A binder for this site on a Pseudonocardia signal transduction protein with CBS domains must cover a patch of largely nonpolar helical surface while accommodating the charged side chains around it. Burying hydrocarbon is generally favorable, but only if the shapes fit and nearby polar groups keep a partner or access to water. All structures and binding outcomes described here come from computation, not from measurement.

The target sequence is: MDDVQTDAVTGVVLTAADVMSSPVVTVRADTPIAPAAALLASHGFTAAPVLGRDGNVVGMVTEADLVRGRFSSDAAEATTAVLVDDVMTPPPAALCPDDDLADVAAAMVASDVRSVPIMDGAELVGVVTWRDLLRVVARHERTPEQVRRRRGLRA

The starting design, a 94-residue minibinder, is: SRRRRRRIIEFFRRFLEELKGNEEDFQEFLDALGDFIDEFEEEDEDPEFRSLLMRLAGHMIILIIMKFQGAPDDEIDEQEDAIEDVIERLLAVA

A model of the two together, with the target as the first chain:
Amino acid sequence: MDDVQTDAVTGVVLTAADVMSSPVVTVRADTPIAPAAALLASHGFTAAPVLGRDGNVVGMVTEADLVRGRFSSDAAEATTAVLVDDVMTPPPAALCPDDDLADVAAAMVASDVRSVPIMDGAELVGVVTWRDLLRVVARHERTPEQVRRRRGLRA
Amino acid sequence: SRRRRRRIIEFFRRFLEELKGNEEDFQEFLDALGDFIDEFEEEDEDPEFRSLLMRLAGHMIILIIMKFQGAPDDEIDEQEDAIEDVIERLLAVA
Repeated sequence: MDDVQTDAVTGVVLTAADVMSSPVVTVRADTPIAPAAALLASHGFTAAPVLGRDGNVVGMVTEADLVRGRFSSDAAEATTAVLVDDVMTPPPAALCPDDDLADVAAAMVASDVRSVPIMDGAELVGVVTWRDLLRVVARHERTPEQVRRRRGLRA
Repeated sequence: SRRRRRRIIEFFRRFLEELKGNEEDFQEFLDALGDFIDEFEEEDEDPEFRSLLMRLAGHMIILIIMKFQGAPDDEIDEQEDAIEDVIERLLAVA
């Protein structure tokens, strides 16, 4: 009971910073899709922000985008690699680390997106996905007190 | 797949009832919701049904977050009503 004060039910407002994935793995827009897919796979990530030449976020790319791009690059481009730039989506409206978690989820529903970049000013500091949000709810079931009560173990 | 769609909708209706009952053990439903989100992305080619289902899943996650954060009962009630409205729309298109 005494060690759960940061996760107390009442009076704790969860924010994007509390759930976002970090450190942020990014890819450059001019990266070929095969190396980009390998990078995401090596980190176990399903999505990554895409950076332009100036280091700014210019899009988002998913493993699914990269897979589709591999199959869409047919005979017309046999010697030229398809780039992340060719398959990425534009960035959704960026959110801030201090944004209330419920507002983040609502923005994702409203924009019909599966991930959003989290920006602190011009700095990319994280990404929130639907799985990150589910992980928070699962962690609620796994707080030290709830884990101990549910499984008879000391967390 | 009309039978599958009905089972999916019924799952969400039961999940909503569990959330209304203030049950502390949501893990079974959370695991199923995660699996559903993963499968939904890969298999459903009906855009209208898919869009409504993802919206429903998102609203369920919002409700869970609101309850975790101790949102006022009237806000919880409004969110539950919004979920029921989406369920009704899903039944109409299923």

The binder meets the target through its second and third helices. From the second, Leu30 and Leu33 rest on target Leu134, Val137 and Ala138, while Asp38 pairs with target Arg131. The third contributes the nonpolar Ile61, Ile62, Ile64, Ile65 and Phe68, followed by Gln69, which hydrogen-bonds to target Asp100. Each variant is built on the current lead, initially this design, and judged against it. Substitutions always refer to the binder.

Predicted affinity following His59Gln turns out about the same. On the third helix, histidine only grazes target Val109, whereas the more flexible glutamine settles against it. The closer contact brings no evident benefit, and the substitution is not kept.

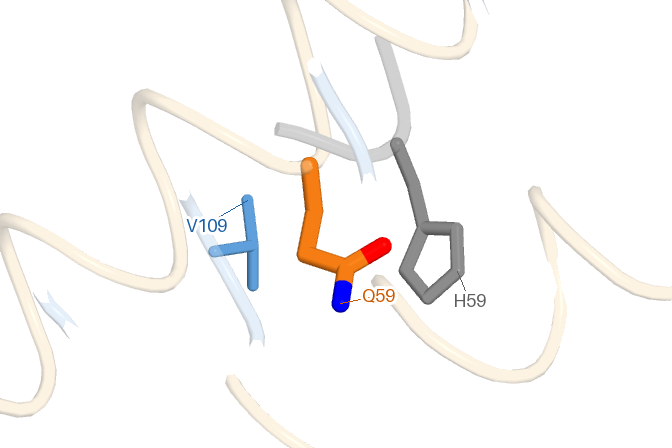
His59Gln beside target Val109, with the old side chain in gray, the new one in orange and target residues in blue. Only one of the repeated predictions is pictured each time, with dashes for its possible hydrogen bonds; the text counts only contacts that most of the models share.

For Gln27Asn, the computed binding moves in neither direction. This second-helix glutamine brushes target Ala138 and Glu141, and the shorter asparagine makes no lasting contact. Those peripheral contacts appear dispensable, and the lead is unchanged.

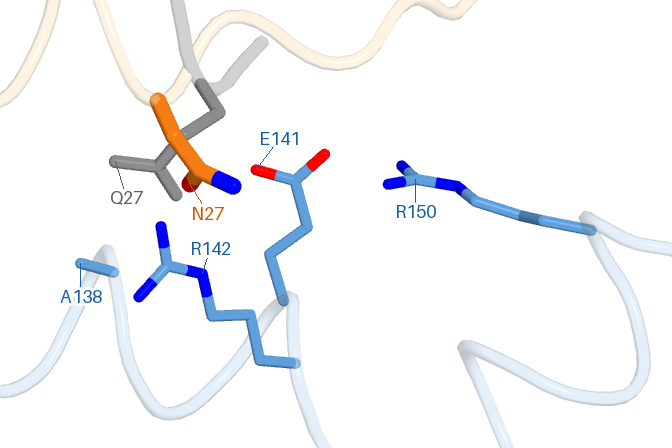
Gln27Asn with target Ala138, Glu141, Arg142 and Arg150.

Put simply, Asp38Gly is expected to make the binder hold the target less tightly. Glycine has no side chain with which to maintain the salt bridge to target Arg131. The lost charge pair is the likely cause, although glycine may also loosen the second helix.

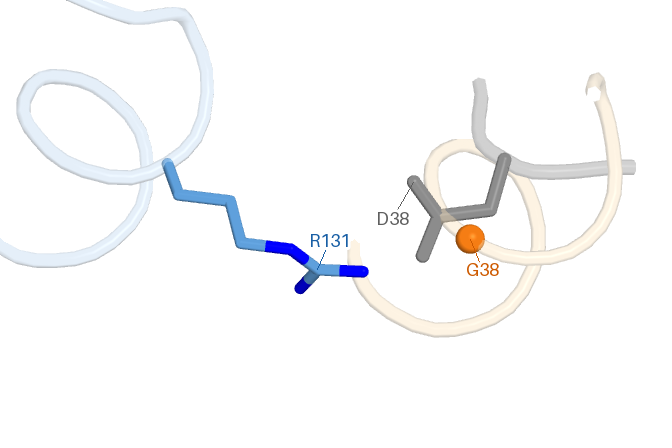
Asp38Gly with target Arg131.

When Gln69Asp is modeled, the complex is destabilized. The hydrogen bond to target Asp100 disappears, and the new aspartate lies against target Val13 instead. Replacing an amide donor with a carboxylate near another carboxylate is plausibly unfavorable, and a new contact between binder Met54 and target Trp130 does not compensate.

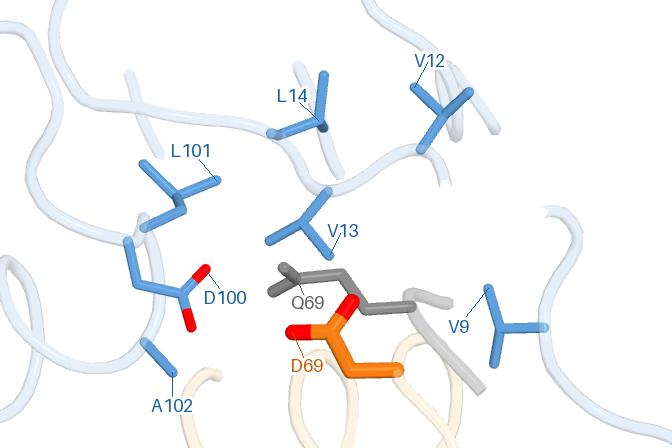
Gln69Asp with target residues including Val13, Leu14 and Asp100.

The prediction for Leu33Ile is impaired binding. Both isomers pack against target Leu134, so the contacts do not explain the loss. Isoleucine branches closer to the backbone and may fit this part of the second helix less well.

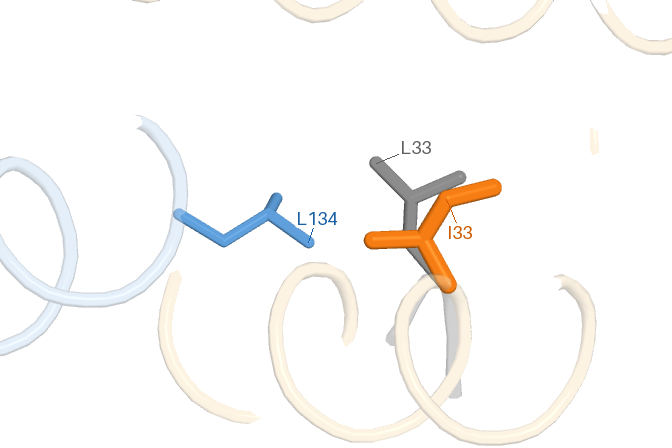
Leu33Ile with target Leu134, the old binder laid onto the new pose.

Following Gln27Ala/His59Asn, the predicted affinity is higher, and this variant becomes the current lead. Ala27 gives up the light contacts with target Ala138 and Glu141, while Asn59 skims target Val109 much as histidine did. The gains lie elsewhere, with binder Met54 packing on target Trp130 and binder Phe68 on target Val137. The smaller side chains may let the helices seat better, but neither substitution can be credited individually.

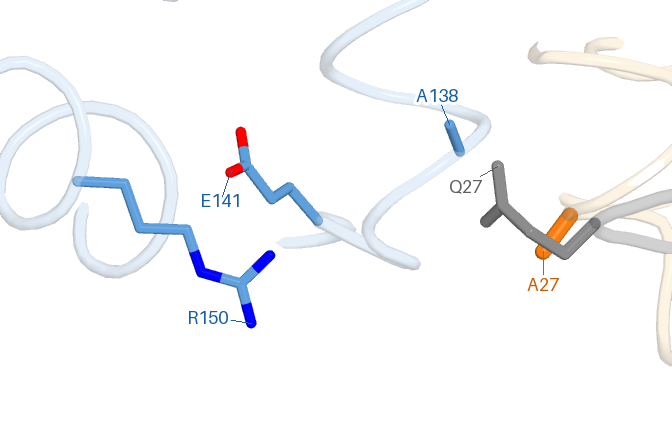
Gln27Ala with target Ala138, Glu141 and Arg150.

With Ala32Asn, the direction of computed binding is downward. Neither residue makes steady contact with the target, so any explanation is indirect. Asparagine favors helices less than alanine does and may unsettle the second helix immediately beside Leu33.

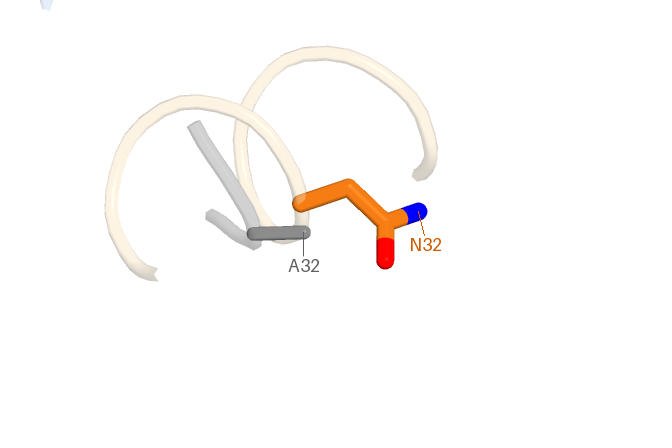
Ala32Asn, with no target residue close enough to be drawn.

Arg50Glu is predicted to leave the binder holding about as tightly as before. This third-helix arginine has no steady target partner, and glutamate only just reaches target Arg114. The pose shifts, bringing binder Phe40 onto Arg114 while binder Leu30 and Phe68 lose target Val137. These changes may offset one another, and the lead stays.

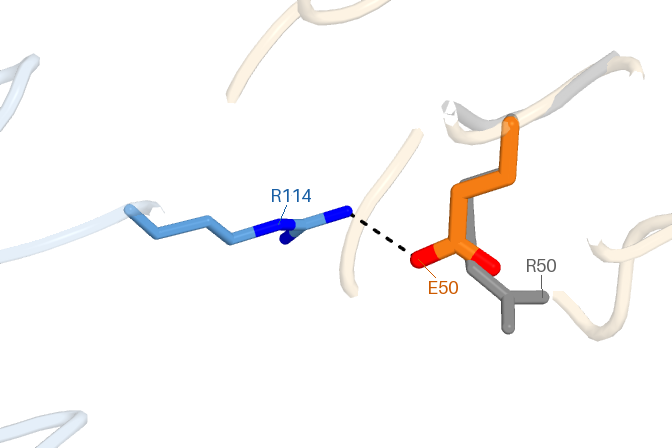
Arg50Glu with target Arg114, the old binder laid onto the new pose.

Modeling Ser51Lys leaves the complex essentially unaffected. Serine's hydrogen bond to target Asp112 gives way to packing and a salt bridge from lysine, and binder Arg55, one turn along the third helix, pairs with the same aspartate. Such charge pairs may barely repay the cost of shedding water, and the lysine is not retained.

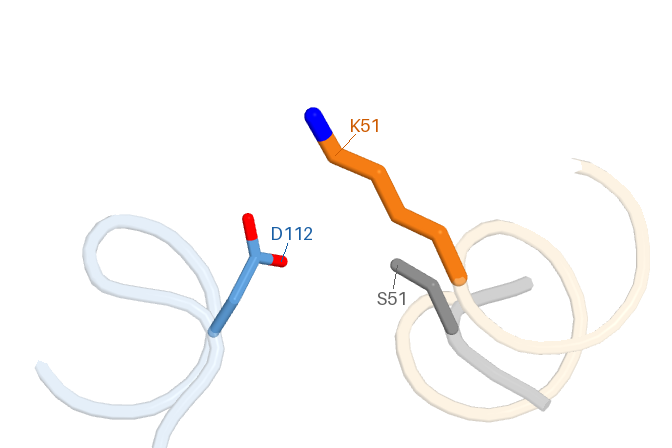
Ser51Lys with target Asp112.

For Ile62Leu, the model indicates improved binding, and the variant takes over as the current lead. Leucine keeps isoleucine's contacts with target Ala105 and Ala106 and extends to Val109. Around it, binder Asn59 now packs on target Val109, binder Ile65 reaches target Leu133, and binder Arg55 forms a salt bridge with target Asp112. Branching farther from the backbone seems to suit this stretch of small nonpolar residues.

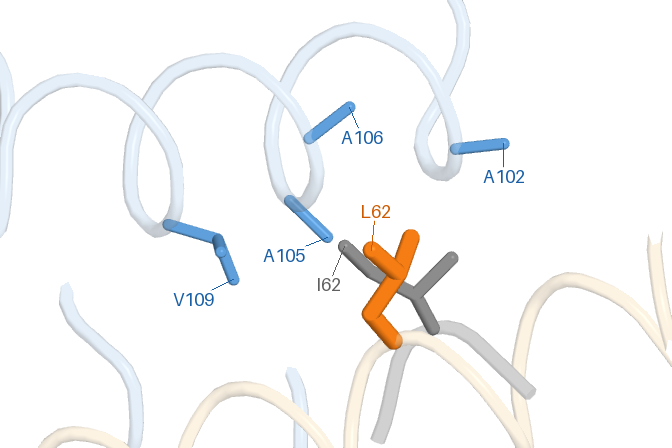
Ile62Leu with target Ala102, Ala105, Ala106 and Val109.

Predicted affinity after Gly58Val turns out lower. Glycine, on the third helix, lies just within reach of target Val109 and Trp130. Valine packs against target Met108 and Val109, but the pose shifts and binder Ile65 loses target Leu133. The added bulk probably acts as a wedge where the two proteins need to approach closely.

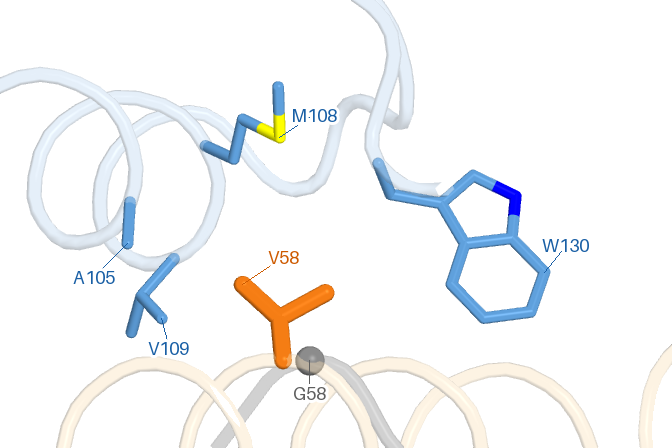
Gly58Val with target Ala105, Met108, Val109 and Trp130.

Leu33Gln sends computed binding sharply downward. Glutamine fails to maintain the packing on target Leu134, the pose moves, and binder Arg55 parts from target Asp112. A new backbone hydrogen bond from binder Phe68 to target Arg142 does not rescue the variant. Together with the isoleucine result, this suggests that position 33 depends on both the nonpolar character and the shape of leucine.

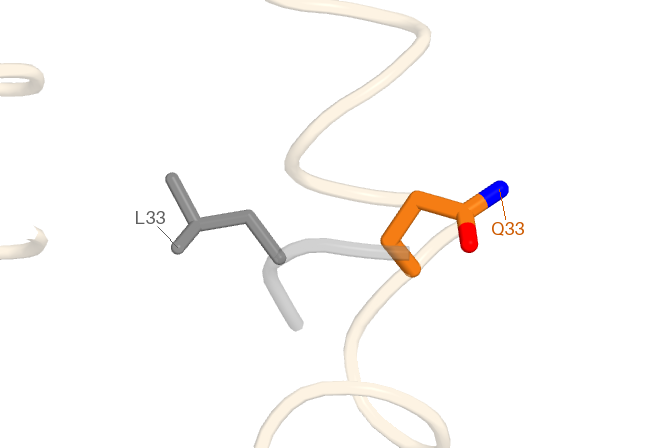
Leu33Gln, with the old binder laid onto the new pose and no target residue close enough to be drawn.

Ile65Thr is expected to make the binder grip the target more tightly, and it joins the current lead. Isoleucine contacts target Leu101, Ala102, Leu133 and Val137, whereas threonine keeps the first two and exchanges the others for Ala105. Binder Phe68 gains the backbone hydrogen bond to target Arg142, and binder Gln69 both packs on target Leu101 and hydrogen-bonds to the backbone of target Leu14. The smaller residue may allow this end of the third helix to settle closer, which would explain how less hydrocarbon can be an advantage.

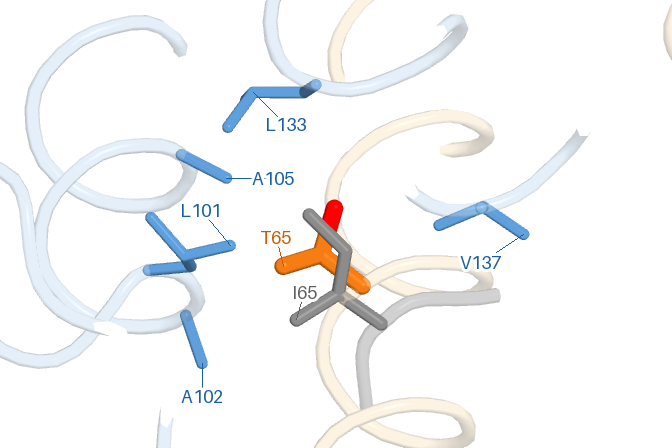
Ile65Thr with target Leu101, Ala102, Ala105, Leu133 and Val137.

When Gly58Val/Phe68Val is modeled, the complex is severely destabilized. In the lead, Gly58 sits lightly against target Val109 and Trp130, while Phe68 spreads across target Val136, Val137, His140, Glu141 and Arg142. The variant has no reliable placement on the target, so its contacts cannot be interpreted. Valine at 58 was already unfavorable, but this pair alone cannot apportion the loss.

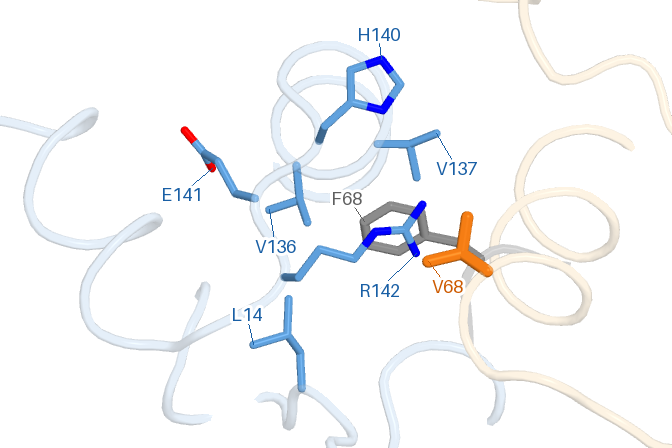
Phe68Val with target residues including Val137, His140 and Arg142, the variant laid onto the earlier design's pose.

The calculation for Gly34Glu gives practically unaltered binding. The backbone hydrogen bond from this second-helix glycine to target Arg131 is replaced by glancing contacts with target Arg131, Leu134 and Arg135. Despite the two nearby arginines, glutamate forms no salt bridge, and it is not carried forward.

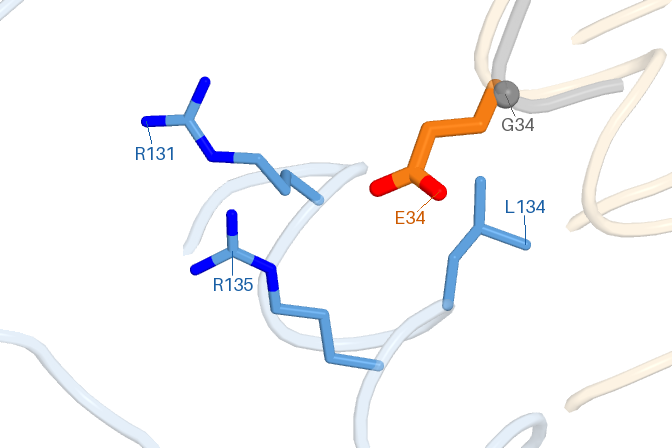
Gly34Glu with target Arg131, Leu134 and Arg135.

Following Phe40Val/Ala57Gly, predicted affinity is much lower. On the second helix, Val40 loses phenylalanine's marginal contact with target Arg114. On the third, Gly57 only brushes target Trp130, against which alanine packed. Binder Leu33 also loses target Leu134, and binder Gln69 its bond to target Asp100. New salt bridges from binder Asp35 and Asp38 to target Arg131 and Arg114, respectively, do not compensate. Poorer packing is a plausible cause, though the two substitutions cannot be separated.

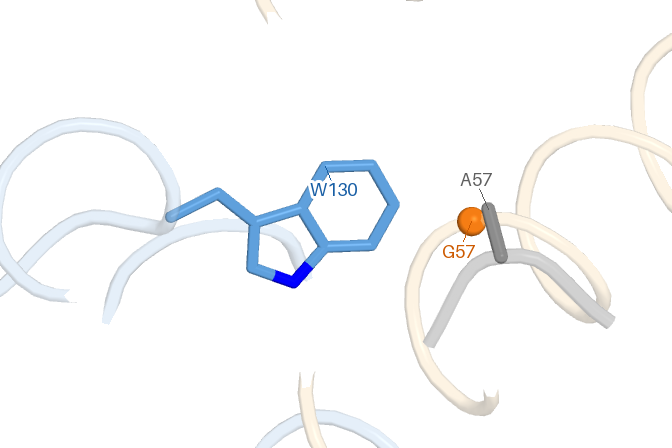
Ala57Gly with target Trp130.

Asp77Arg produces no appreciable movement in computed binding. The position lies on the fourth helix, where neither side chain steadily contacts the target. That presumably explains why even a charge reversal is tolerated, and the lead stands.

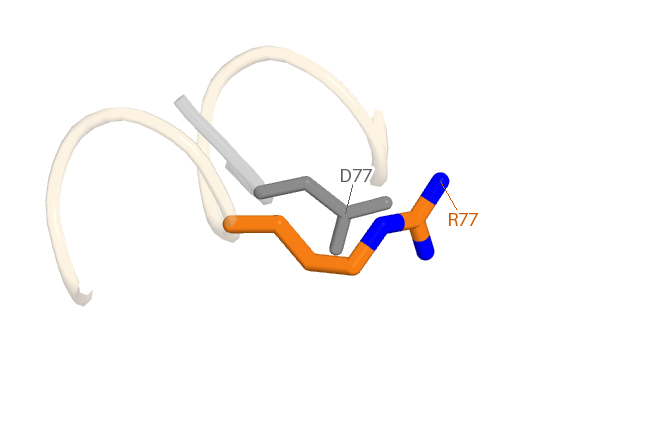
Asp77Arg, with no target residue close enough to be drawn.

Phe68Val by itself is predicted to leave the binder about as firmly attached, and it is not adopted. Valine retains target Val137 and His140 but gives up Val136, Glu141 and Arg142, including the backbone hydrogen bond. Binder Phe26 and Gln69 gain packing on target Glu141 and Leu14, respectively, perhaps making up the difference. The collapse of Gly58Val/Phe68Val therefore probably stems from Val58, alone or in combination.

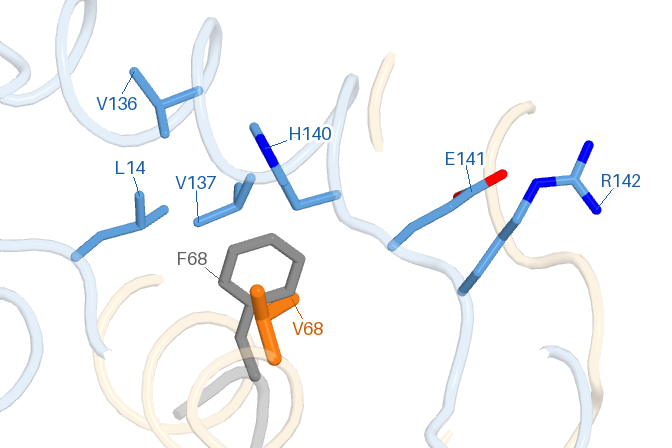
Phe68Val with target Leu14, Val136, Val137, His140, Glu141 and Arg142.

The best design overall carries Gln27Ala/His59Asn/Ile62Leu/Ile65Thr. It is predicted to bind far better than the starting design, with a confidently modeled interface.

Its sequence is: SRRRRRRIIEFFRRFLEELKGNEEDFAEFLDALGDFIDEFEEEDEDPEFRSLLMRLAGNMILLITMKFQGAPDDEIDEQEDAIEDVIERLLAVA

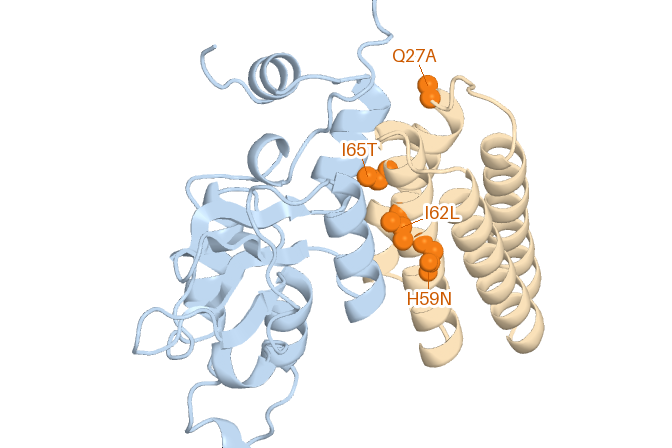
The final complex, with the target in pale blue, the binder in pale orange and side chains that differ from the start as orange spheres.

The predictions favor a binder that lays two helices closely over the target's nonpolar patch. Binder Leu30, Leu33, Ile37, Met54, Ala57, Ile61 and Ile64 cover the surface around target Trp130, Leu133, Leu134 and Val137, although of these only Leu33 is tested individually. Shape appears to matter as much as hydrophobicity: leucine is preferred to isoleucine at both 33 and 62, threonine to isoleucine at 65, and glycine to valine at 58. Position 68 accepts either phenylalanine or valine, while alanine at 27 and asparagine at 59 are supported as a pair.

Around this core, the predictions favor an acidic residue at binder position 38 for target Arg131 and a neutral hydrogen-bond donor at 69 for target Asp100. Binder Glu41 and Arg55 add salt bridges to target Arg114 and Asp112, but the charges introduced at 34, 50, 51 and 77 bring no predicted gain. The changes to avoid are bulk at 58, a polar residue at 33, aspartate at 69, glycine at 38, asparagine at 32, and the joint trimming of Phe40 and Ala57.